Designing a minibinder against a TerD domain-containing protein

Our target is a TerD domain-containing protein from Perkinsus olseni: MAGYSGRGYHLRNASLTQQIVCGLGWDTTFGQVDVDVSCVLMDKSGEVLETVFFGNLRSERRHSAVGAVVHTGDNLTGEGSGDDEQVILHMDQFGPSVYNIFFVINIYTRGVTFAQVANPYCRVVDASTGAELCRYRLNDAGQQNALVIARLARNPTGNFGFHALGVSSRGTIWKDTVPDLQRLVQTPTGQFLGSQMTLNFAGAPPSQGAAGNPQVSS

We start from this 87-residue minibinder: SEEERERFRRRVEEKLPRVGRKFKRFYESEGKPFDLEEVKSIVLSDDILDLLRERGSDAEFDAVLKRRGLSEDKREMLVQLLMSLLQ

This is the structural model for those sequences.
């Protein structure tokens, strides 16, 4: 499904089988661009607990179960219609300190922006149901080199809600995005912080004051 | 066979530059040196290539690197890089 709303909504009750997948793909015929996806785990206050990325492929920290987050690495060929890289979340394996989960994308090559990447996309899928929660055409980010794709955040009942964001950030490594992530943690769900580079997937977040109560939509 | 080993070596050689650039960028941002030529030499050594082909574990990679006398910091980086190449 191309294009996505910026709506937040509650994930169903996490079961042993609920699996969220953030997939990243691009045209590999040029083989030149170092794009990668990272999953940043934060506590309620926005302190980084652990980050799963190309340099740390599995969650190993005490705050999440070992392997609650897995980065599948680079797909050399890009063959077929599948994603070139994936980050996989096992939603039932997060410890109580994990309150925020962010997917971020960086171009690790200095001086390169998403406008220069061949046919890049990112999508988030609930693999348990097959539902595609959001999809972004990354070249619509234009002159940016970092994006915050989505946030999964605990609601007052302790269950995670999914929040499509699609906002720009900064830097060539995931650590450079952390101040923007921390700002997002302090912002009520349903608001986007300050990005004038809203991706094609812009939309008003759900109303503030409650965990997202999404309208069911395609 | 020697043909299979050589095909595997070439596949690693094709993948290594992308992975190496990402690791170089990240580790230099941490203020740590990253010597791409040293990394290439280690990754393409026969014992490491054999482990990659057999899809070795992080512990197995660490053990080989430790026998080479590499520092803990360098071993941690190389283990993650090698595991990334397995994908």
């Amino acid at each position: 499904m191309a294009g996505y709303s910026g709506r937040g909504y509650h994930l169903r009750n996490a079961s042993l089988t609920q699996q969220i997948v953030c997939g990243l793909g691009w045209d590999t015929t040029f083989g030149q661009v170092d794009v990668d996806v990272s999953c940043v785990l934060m506590d309620k206050s926005g302190e980084v607990l652990e980050t799963v990325f190309f340099g740390n492929l599995r969650s190993e920290r005490r705050h999440s179960a070992v392997g609650a987050v897995v980065h599948t690495g680079d797909n050399l060929t890009g063959e077929g219609s599948g994603d070139d890289e994936q980050v996989i979340l096992h939603m039932d394996q997060f410890g109580p300190s994990v309150y925020n989960i962010f997917f971020v994308i960086n171009i690790y090559t200095r001086g390169v922006t998403f406008a220069q990447v061949a046919n890049p996309y990112c999508r988030v899928v609930d693999a348990s149901t097959g539902a595609e929660l959001c999809r972004y055409r990354l070249n619509d980010a234009g002159q940016q080199n970092a994006l915050v794709i989505a946030r999964l955040a605990r609601n007052p009942t302790g269950n995670f809600g999914f929040h499509a964001l699609g906002v720009s950030s900064r830097g060539t490594i995931w650590k450079d995005t952390v101040p923007d992530l921390q700002r997002l943690v302090q912002t009520p769900t349903g608001q986007f912080l300050g990005s004038q580079m809203t991706l094609n997937f812009a939309g008003a977040p759900p109303s503030q004051g409650a965990a997202g109560n999404p309208q069911v939509s395609s | 066979s020697e043909e299979e080993r050589e095909r595997f070596r070439r596949r690693v050689e094709e993948k290594l530059p992308r992975v190496g650039r990402k690791f170089k960028r990240f580790y230099e941002s941490e203020g740590k040196p990253f010597d791409l030529e040293e990394v290439k030499s280690i990754v393409l050594s026969d014992d490491i290539l054999d482990l990659l082909r057999e899809r070795g574990s992080d512990a197995e990679f660490d053990a080989v690197l430790k026998r080479r006398g590499l520092s803990e910091d360098k071993r941690e980086m190389l283990v993650q890089l090698l595991m990334s190449l397995l994908q």

Every structure and binding effect you will meet here comes from computation, not measurement.

Let's begin with the site, which is mostly loops. The target offers an acidic patch of Asp34, Asp36, Asp74 and Glu85, along with a hydrophobic surface formed by Phe53, Phe54, Tyr108, Ile173 and Trp174.

The binder's first helix meets the acids with Arg18, Arg21 and Lys22, and the hydrophobic surface with Phe23 and Phe26. On the same helix, Arg25 lies against the target's Tyr108, and Glu30 pairs with the target's Lys175. Gln80, in the binder's fifth helix, meets the target loop from Gly55 to Leu57, while the terminal Gln87 rests on the target's Thr72 and Gly73. Every replacement is in the binder, and each mutant is built from, and compared with, the best design so far.

Mutant 1. With R25K, M83Q and Q87L in place, the binder is predicted to bind about the same. Lys25 escapes the like charge of the target's Arg110 and trades a hydrogen bond to the target's Tyr108 backbone for one to Thr172. Gln83 makes fuller contact with the target's Leu57, but Leu87 lets go of its Gly73, and the binder's Arg21 loses its salt bridge. The gains and losses may cancel, and we keep the starting design.

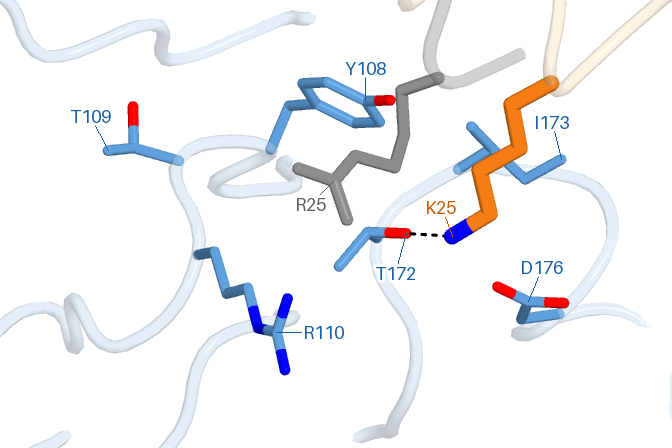
R25K, with the old side chain in gray, the new one in orange, and target residues including Tyr108, Arg110 and Thr172 in blue. The close-ups each come from a single predicted structure, whose polar contacts are dashed; only those that persist from model to model count as bonds in the text.

Mutant 2. For E14L, R21F, R25I and E30A, the computed verdict is worse binding. Position 14 makes no steady contact either way, and Ile25 still leans on the target's Tyr108, though without the hydrogen bond. Phe21 and Ala30 give up the salt bridges to the target's Asp34 and Lys175. Nonpolar side chains cannot replace those charge pairs, which is a likely cost. The starting design stays.

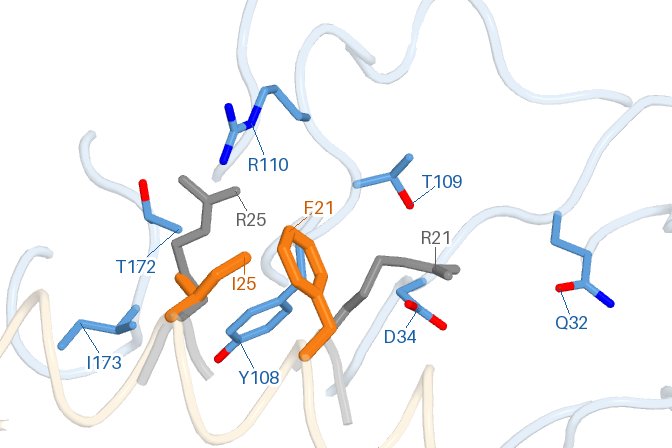
R25I and R21F, with the target's Asp34, Tyr108 and Arg110.

Mutant 3. The set K22E, F26N, S29D and Q87L is worth a look, because it greatly impairs predicted binding. The mutant cannot be placed reliably on the target, so we reason from the old contacts. Lys22 pairs with the target's Asp36 and Glu85, which should repel a glutamate. Phe26 sits among the target's Phe53, Phe54, Ile173 and Trp174, poor company for a small polar asparagine. We can't divide the blame, and nothing is carried forward.

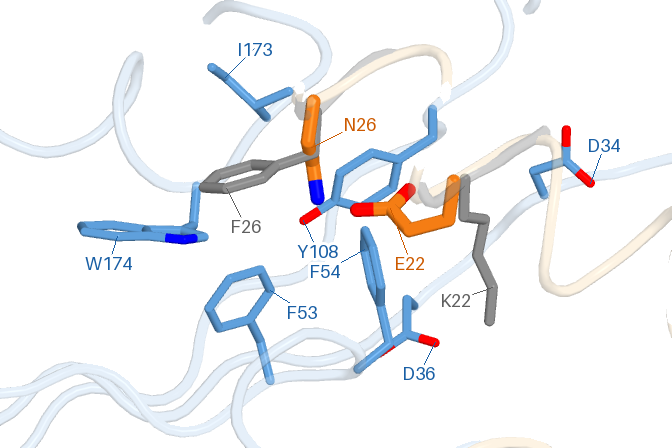
K22E and F26N laid onto the earlier design's pose, with the target's Asp36, Phe53, Phe54 and Trp174.

Mutant 4. With K22Y, F26E and S84Y, the binder is expected to bind far worse. Again its position is uncertain. Tyr22 removes the positive charge facing the target's acids, and Glu26 offers a carboxylate to a hydrophobic surface; either could be costly. Tyr84 adds bulk where serine only grazes the target's Phe54 and Leu57. We stay with the starting design.

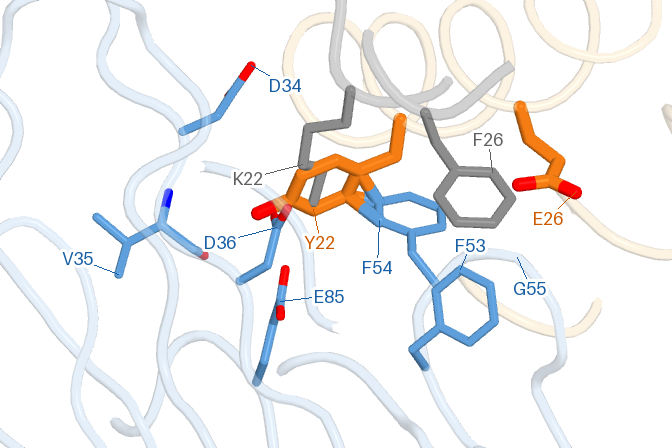
K22Y and F26E, with the target's Asp36, Phe53, Phe54 and Glu85.

Mutant 5. The verdict on R25T, Q80N, S84N and Q87N is improved binding, as modelled. Thr25 keeps both the packing and the backbone hydrogen bond at the target's Tyr108, without bringing a positive charge near Arg110. Asn80 and Asn84 hydrogen-bond to the target backbone at Gly55 and Phe54, respectively, and Asn87 moves onto the target's Leu57. The binder's Ser29 also settles against the target's Ile173. Less repulsion and well-placed short amides may both help. All four replacements go forward in the new best design so far.

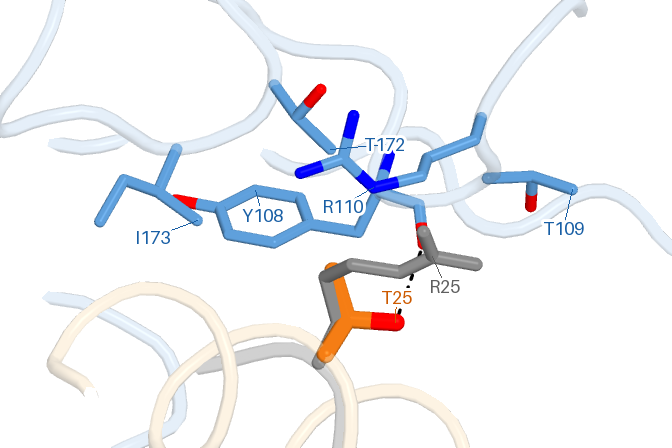
R25T, with the target's Tyr108, Arg110 and Ile173.

Mutant 6. R21G, F23L, E30A and N84A deserve a look, because together they sharply weaken predicted binding. No dependable placement emerges, but we can see what is removed: salt bridges to the target's Asp34 and Lys175, an aromatic ring against its Phe54, and a hydrogen bond to that residue's backbone. Glycine may also loosen the first helix. We keep mutant 5.

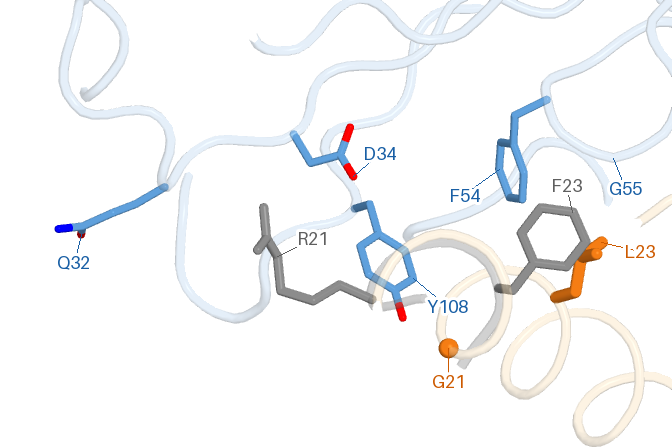
F23L and R21G, with the target's Asp34, Phe54 and Gly55.

Mutant 7. With R18Y, T25A and N87Q in place, predicted binding is far worse. In the best design so far, Arg18 lies against the target's Trp26, bonds to its Val33 backbone and pairs with its Glu85. Tyr18 merely brushes the target's Asp34. Ala25, lacking a hydroxyl, loses hold of the target's Tyr108, while Gln87 still reaches its Leu57. The losses in the first helix look like the cause, and mutant 5 stands.

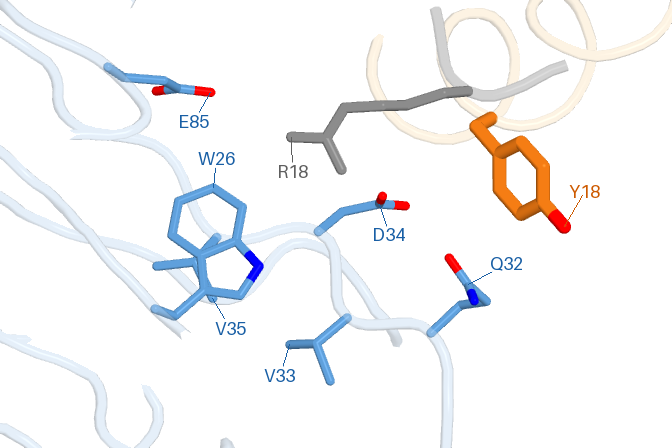
R18Y, with the target's Trp26, Val33, Asp34 and Glu85.

Mutant 8. For M83Q, N84M and N87Q, the computed verdict is roughly steady binding. Position 83 only skims the target's Leu57 either way. Met84 exchanges a backbone hydrogen bond for nonpolar contact with the target's Phe54, and the longer Gln87 adds contact with the target's Thr72 and Gly73. This end of the binder seems to accept more than one chemistry. We continue from mutant 5.

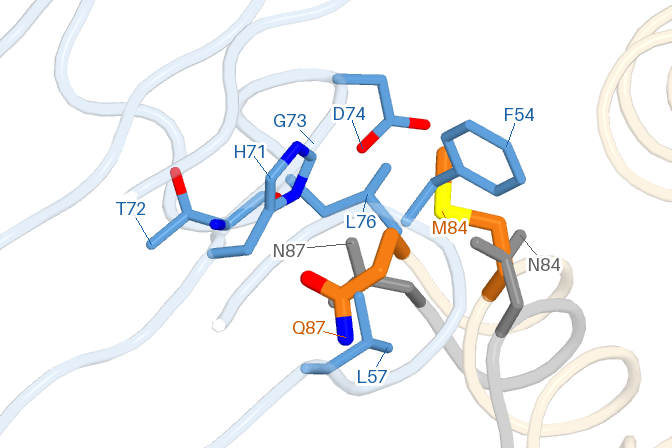
N87Q and N84M, with the target's Phe54, Leu57, Thr72 and Gly73.

Mutant 9. R21Y, K22Y and F23W merit attention, because they greatly impair modelled binding. The binder has no clear seat on the target. The tyrosines remove the charges that pair with the target's Asp34 and Asp36, and tryptophan may be too large beside its Phe54 and Gly55. A row of aromatic rings is presumably a poor match for an acidic patch, and none is kept.

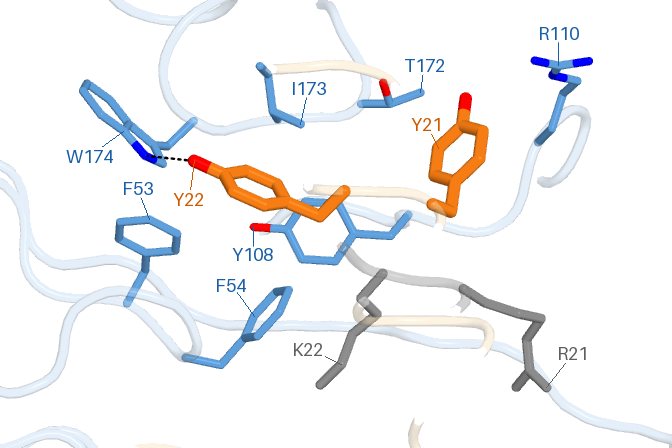
K22Y and R21Y, with the target's Phe53, Phe54, Tyr108 and Trp174.

Mutant 10. Carrying R18Y, R21M, F23Y and S29N, the binder is expected to bind worse. Tyr23 gains a hydrogen bond to the target's Phe54 backbone, and Asn29 stays against its Ile173. However, Tyr18 and Met21 forfeit the salt bridges to the target's Glu85 and Asp34, and the binder's Phe26 slips off the target's Trp174. Those losses probably outweigh the new bond. Mutant 5 remains the best design so far.

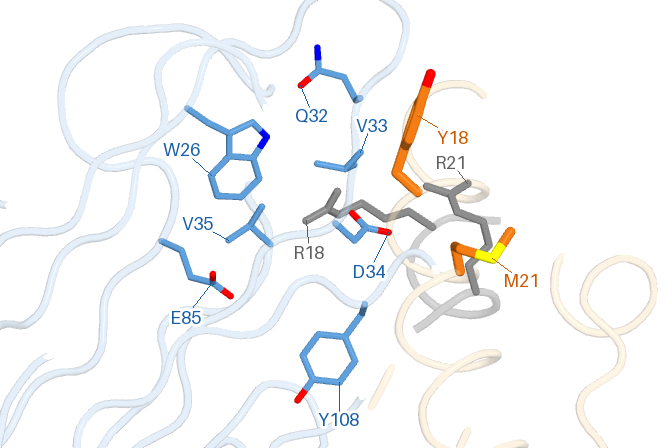
R18Y and R21M, with the target's Trp26, Gln32, Asp34 and Glu85.

Mutant 11. The predicted verdict on K22R, T25R, F26Q and E30D is much worse binding. Notice that the charges are well served: both new arginines pair with the target's Asp36, Arg22 also reaches its Glu85, and Asp30 keeps the bridge to its Lys175. But Gln26 retains only the target's Phe53, losing Phe54, Ile173 and Trp174. This suggests that extra salt bridges cannot make up for the missing ring, although F26Q is not tested alone. We keep mutant 5.

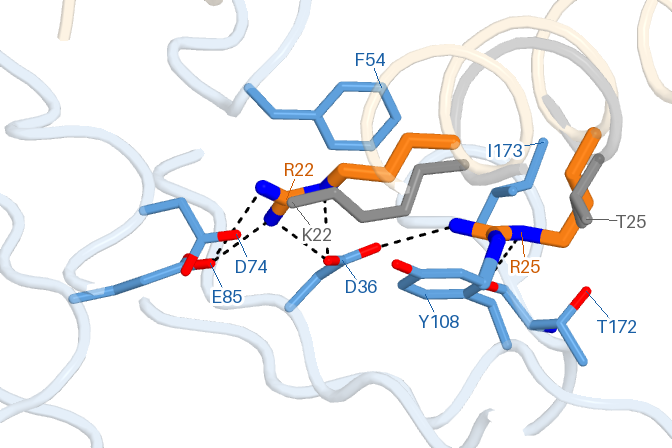
K22R and T25R, with the target's Asp36, Glu85, Tyr108 and Thr172.

Mutant 12. G20I and E76F are worth a look, because they improve predicted binding. In the fifth helix, Phe76 rests against the target's Asn56, where glutamate has no lasting contact, and the binder's Asn80 gains a hydrogen bond to the target's Leu57 backbone. Ile20 makes no steady contact, but replacing glycine may stabilize the first helix. Either change could be responsible, and both go forward.

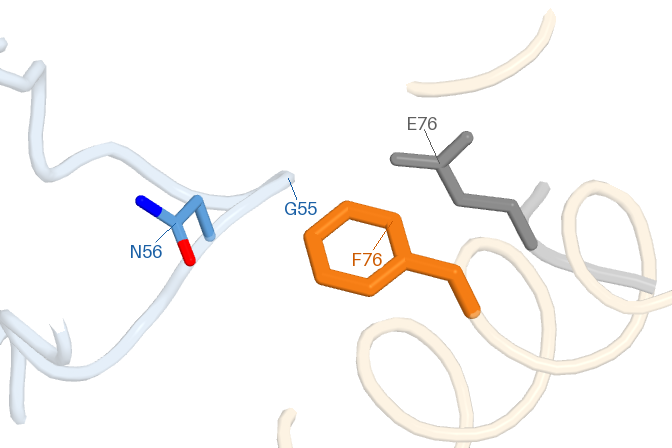
E76F, with the target's Gly55 and Asn56.

Mutant 13. With F76Q and N80Y in place, the binder is predicted to bind far worse. Gln76 loses the contact with the target's Asn56. Tyr80 spreads along the target's Gly55, Asn56 and Leu57 and hydrogen-bonds to Asn56, but asparagine's bonds to the backbone of that loop are gone. A compact amide may suit this exposed backbone better than a bulky ring does. Mutant 12 remains the best design so far.

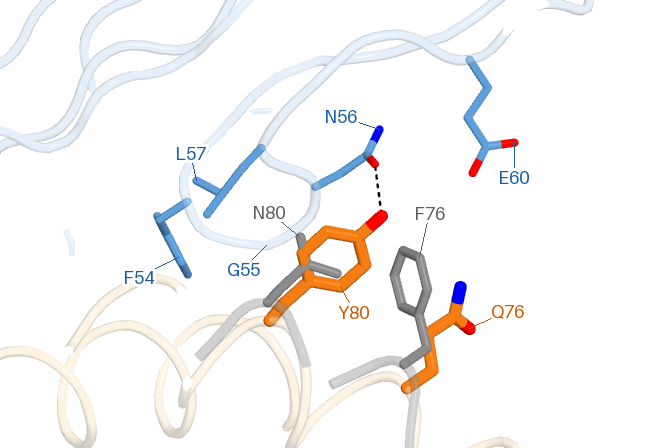
N80Y and F76Q, with the target's Gly55, Asn56 and Leu57.

Mutant 14. For K22H, F23W and N80D, the computed verdict is greatly worsened binding. The new contacts are too uncertain to read. Histidine is short and mostly neutral, so it is probably a weak partner for the target's Asp36 and Glu85. Trp23 may crowd the target's Phe54, and the carboxylate of Asp80 cannot donate hydrogen bonds as an amide can. We stay with mutant 12.

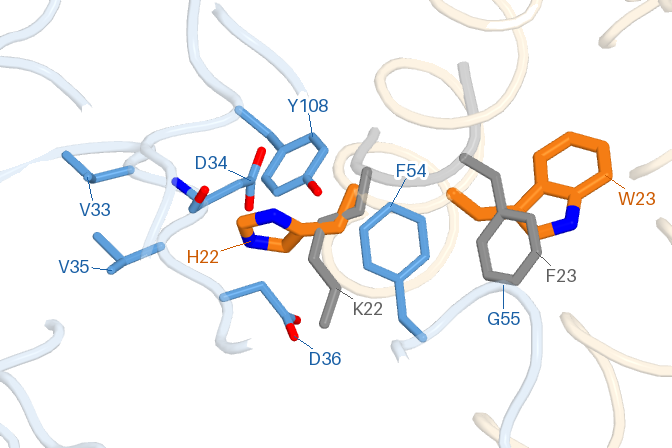
K22H and F23W laid onto the earlier design's pose, with the target's Asp34, Asp36, Phe54 and Gly55.

Mutant 15. K22Y and S29E deserve attention, because they severely weaken expected binding. We have no trustworthy arrangement for this complex either. Tyr22 cannot form lysine's salt bridges to the target's Asp36 and Glu85, and Glu29 puts a charge where serine meets the target's hydrophobic Ile173. Both make the helix more negative opposite an acidic site, which plausibly hurts. Neither is kept.

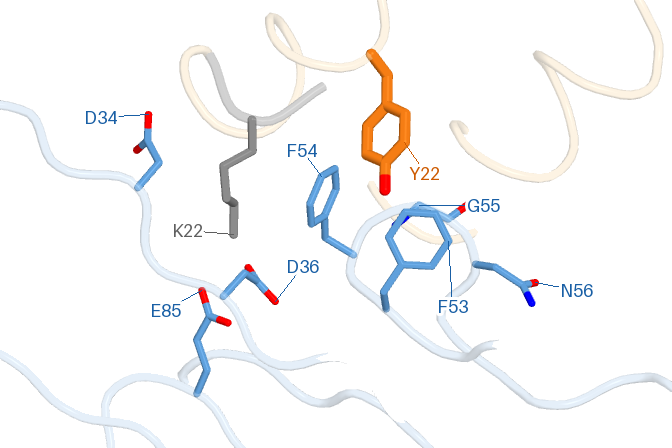
K22Y laid onto the earlier design's pose, with the target's Asp34, Asp36, Phe54 and Glu85.

Mutant 16. With F23I and N87L, modelled binding is far worse. Ile23 still touches the target's Phe54 but loses Gly55. Leu87 loses the target's Gly73, along with the hydrogen bond that Asn87 now makes to the target's Thr72 backbone. The binder's Arg21, Ser29 and Glu30 all lose some packing too, so the branched isoleucine may change how the whole helix sits. Mutant 12 stands.

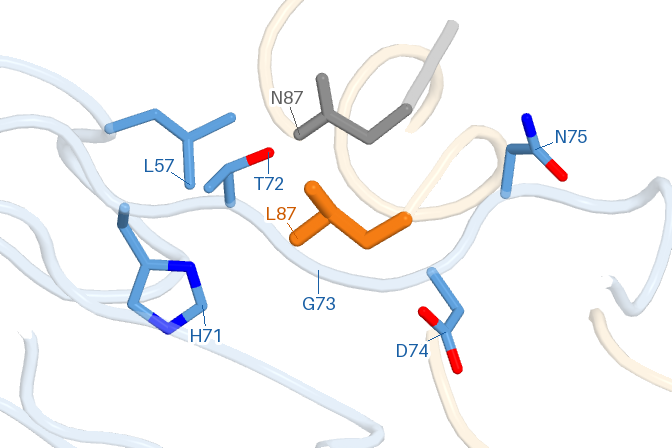
N87L, with the target's Leu57, Thr72 and Gly73.

Mutant 17. The verdict on E3G, E14K and L49F is improved binding, as predicted. Positions 3 and 14 lie in the binder's first helix and position 49 in its third, and none touches the target steadily before or after. The contacts don't explain this result. A more positive binder might suit the acidic site, or Phe49 might alter the binder's own packing, but these are guesses. All three replacements go forward.

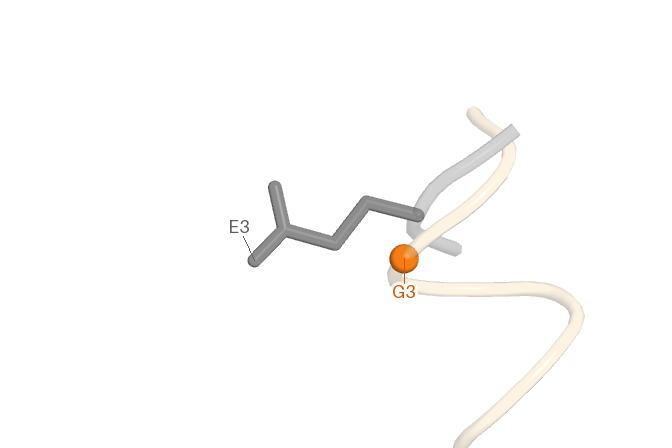
E3G, with no target residue near enough to be drawn.

Mutant 18. S1G, S29A and E54A are worth a look, because they leave predicted binding about where it is. The binder's positions 1 and 54 have no lasting contact with the target. Ala29 gives up serine's hydrogen bond to the target's Arg110 but stays against its Ile173, which suggests that the bond contributes little. These replacements are not kept.

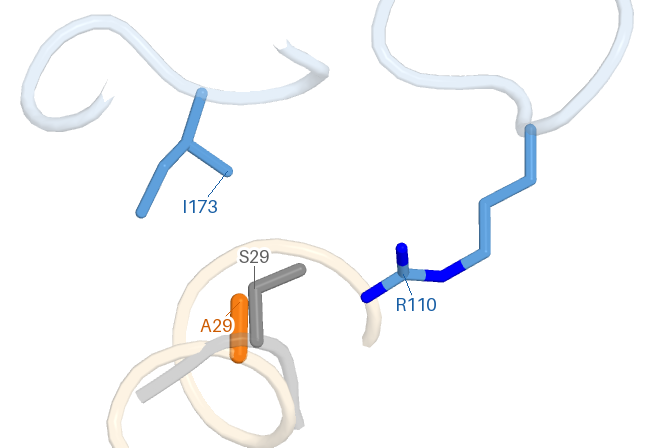
S29A, with the target's Arg110 and Ile173.

That leaves mutant 17 as the best design overall: SEGERERFRRRVEKKLPRVIRKFKTFYESEGKPFDLEEVKSIVLSDDIFDLLRERGSDAEFDAVLKRRGLSEDKRFMLVNLLMNLLN

It carries E3G, E14K, G20I, R25T, L49F, E76F, Q80N, S84N and Q87N. It is predicted to bind far better than the starting design, and its interface is modelled with confidence.

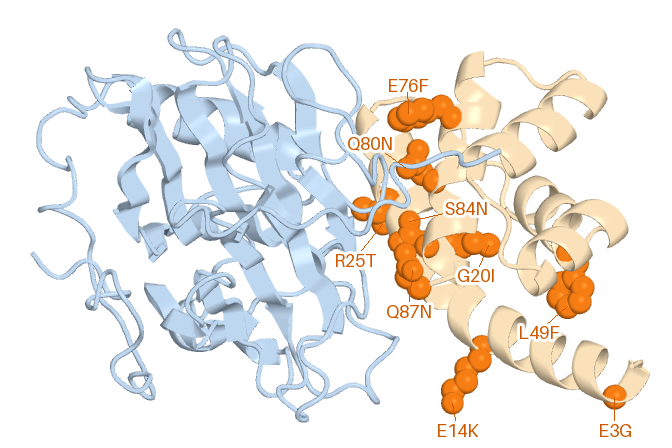
The whole final complex, with the target in pale blue, the binder in pale orange, and side chains that differ from the start as orange spheres.

So what does this target want? Every mutant combines replacements, so our reading of any single position is an inference. The predictions favor a helix that presents positive charges beside aromatic rings. The binder's Arg21 pairs with the target's Asp34, and Lys22 with the target's Asp36 and Glu85. Phe23 covers the target's Phe54 and Gly55, while Phe26 sits among the target's Phe53, Phe54, Ile173 and Trp174. Farther along, Glu30 answers the target's Lys175.

Around that core, the predictions favor short, neutral side chains that hydrogen-bond to the target's backbone: Thr25 to the target's Tyr108, and Asn80 and Asn84 to its loop from Phe54 to Leu57. The binder's Phe76 adds a ring against the same loop. Binder positions 83, 84 and 87 allow some variety, and position 29 accepts alanine as well as serine.

Finally, the predictions favor leaving the core alone. Every mutant that replaces the binder's Lys22 or Phe26 fares far worse, and every one that replaces Arg18, Arg21, Phe23 or Glu30 loses ground, although Arg18 is not among the final contacts. On this computed evidence, avoid removing positive charge opposite the acidic patch, making binder position 26 polar, reshaping the ring at 23, or putting a bulky or acidic side chain at 80.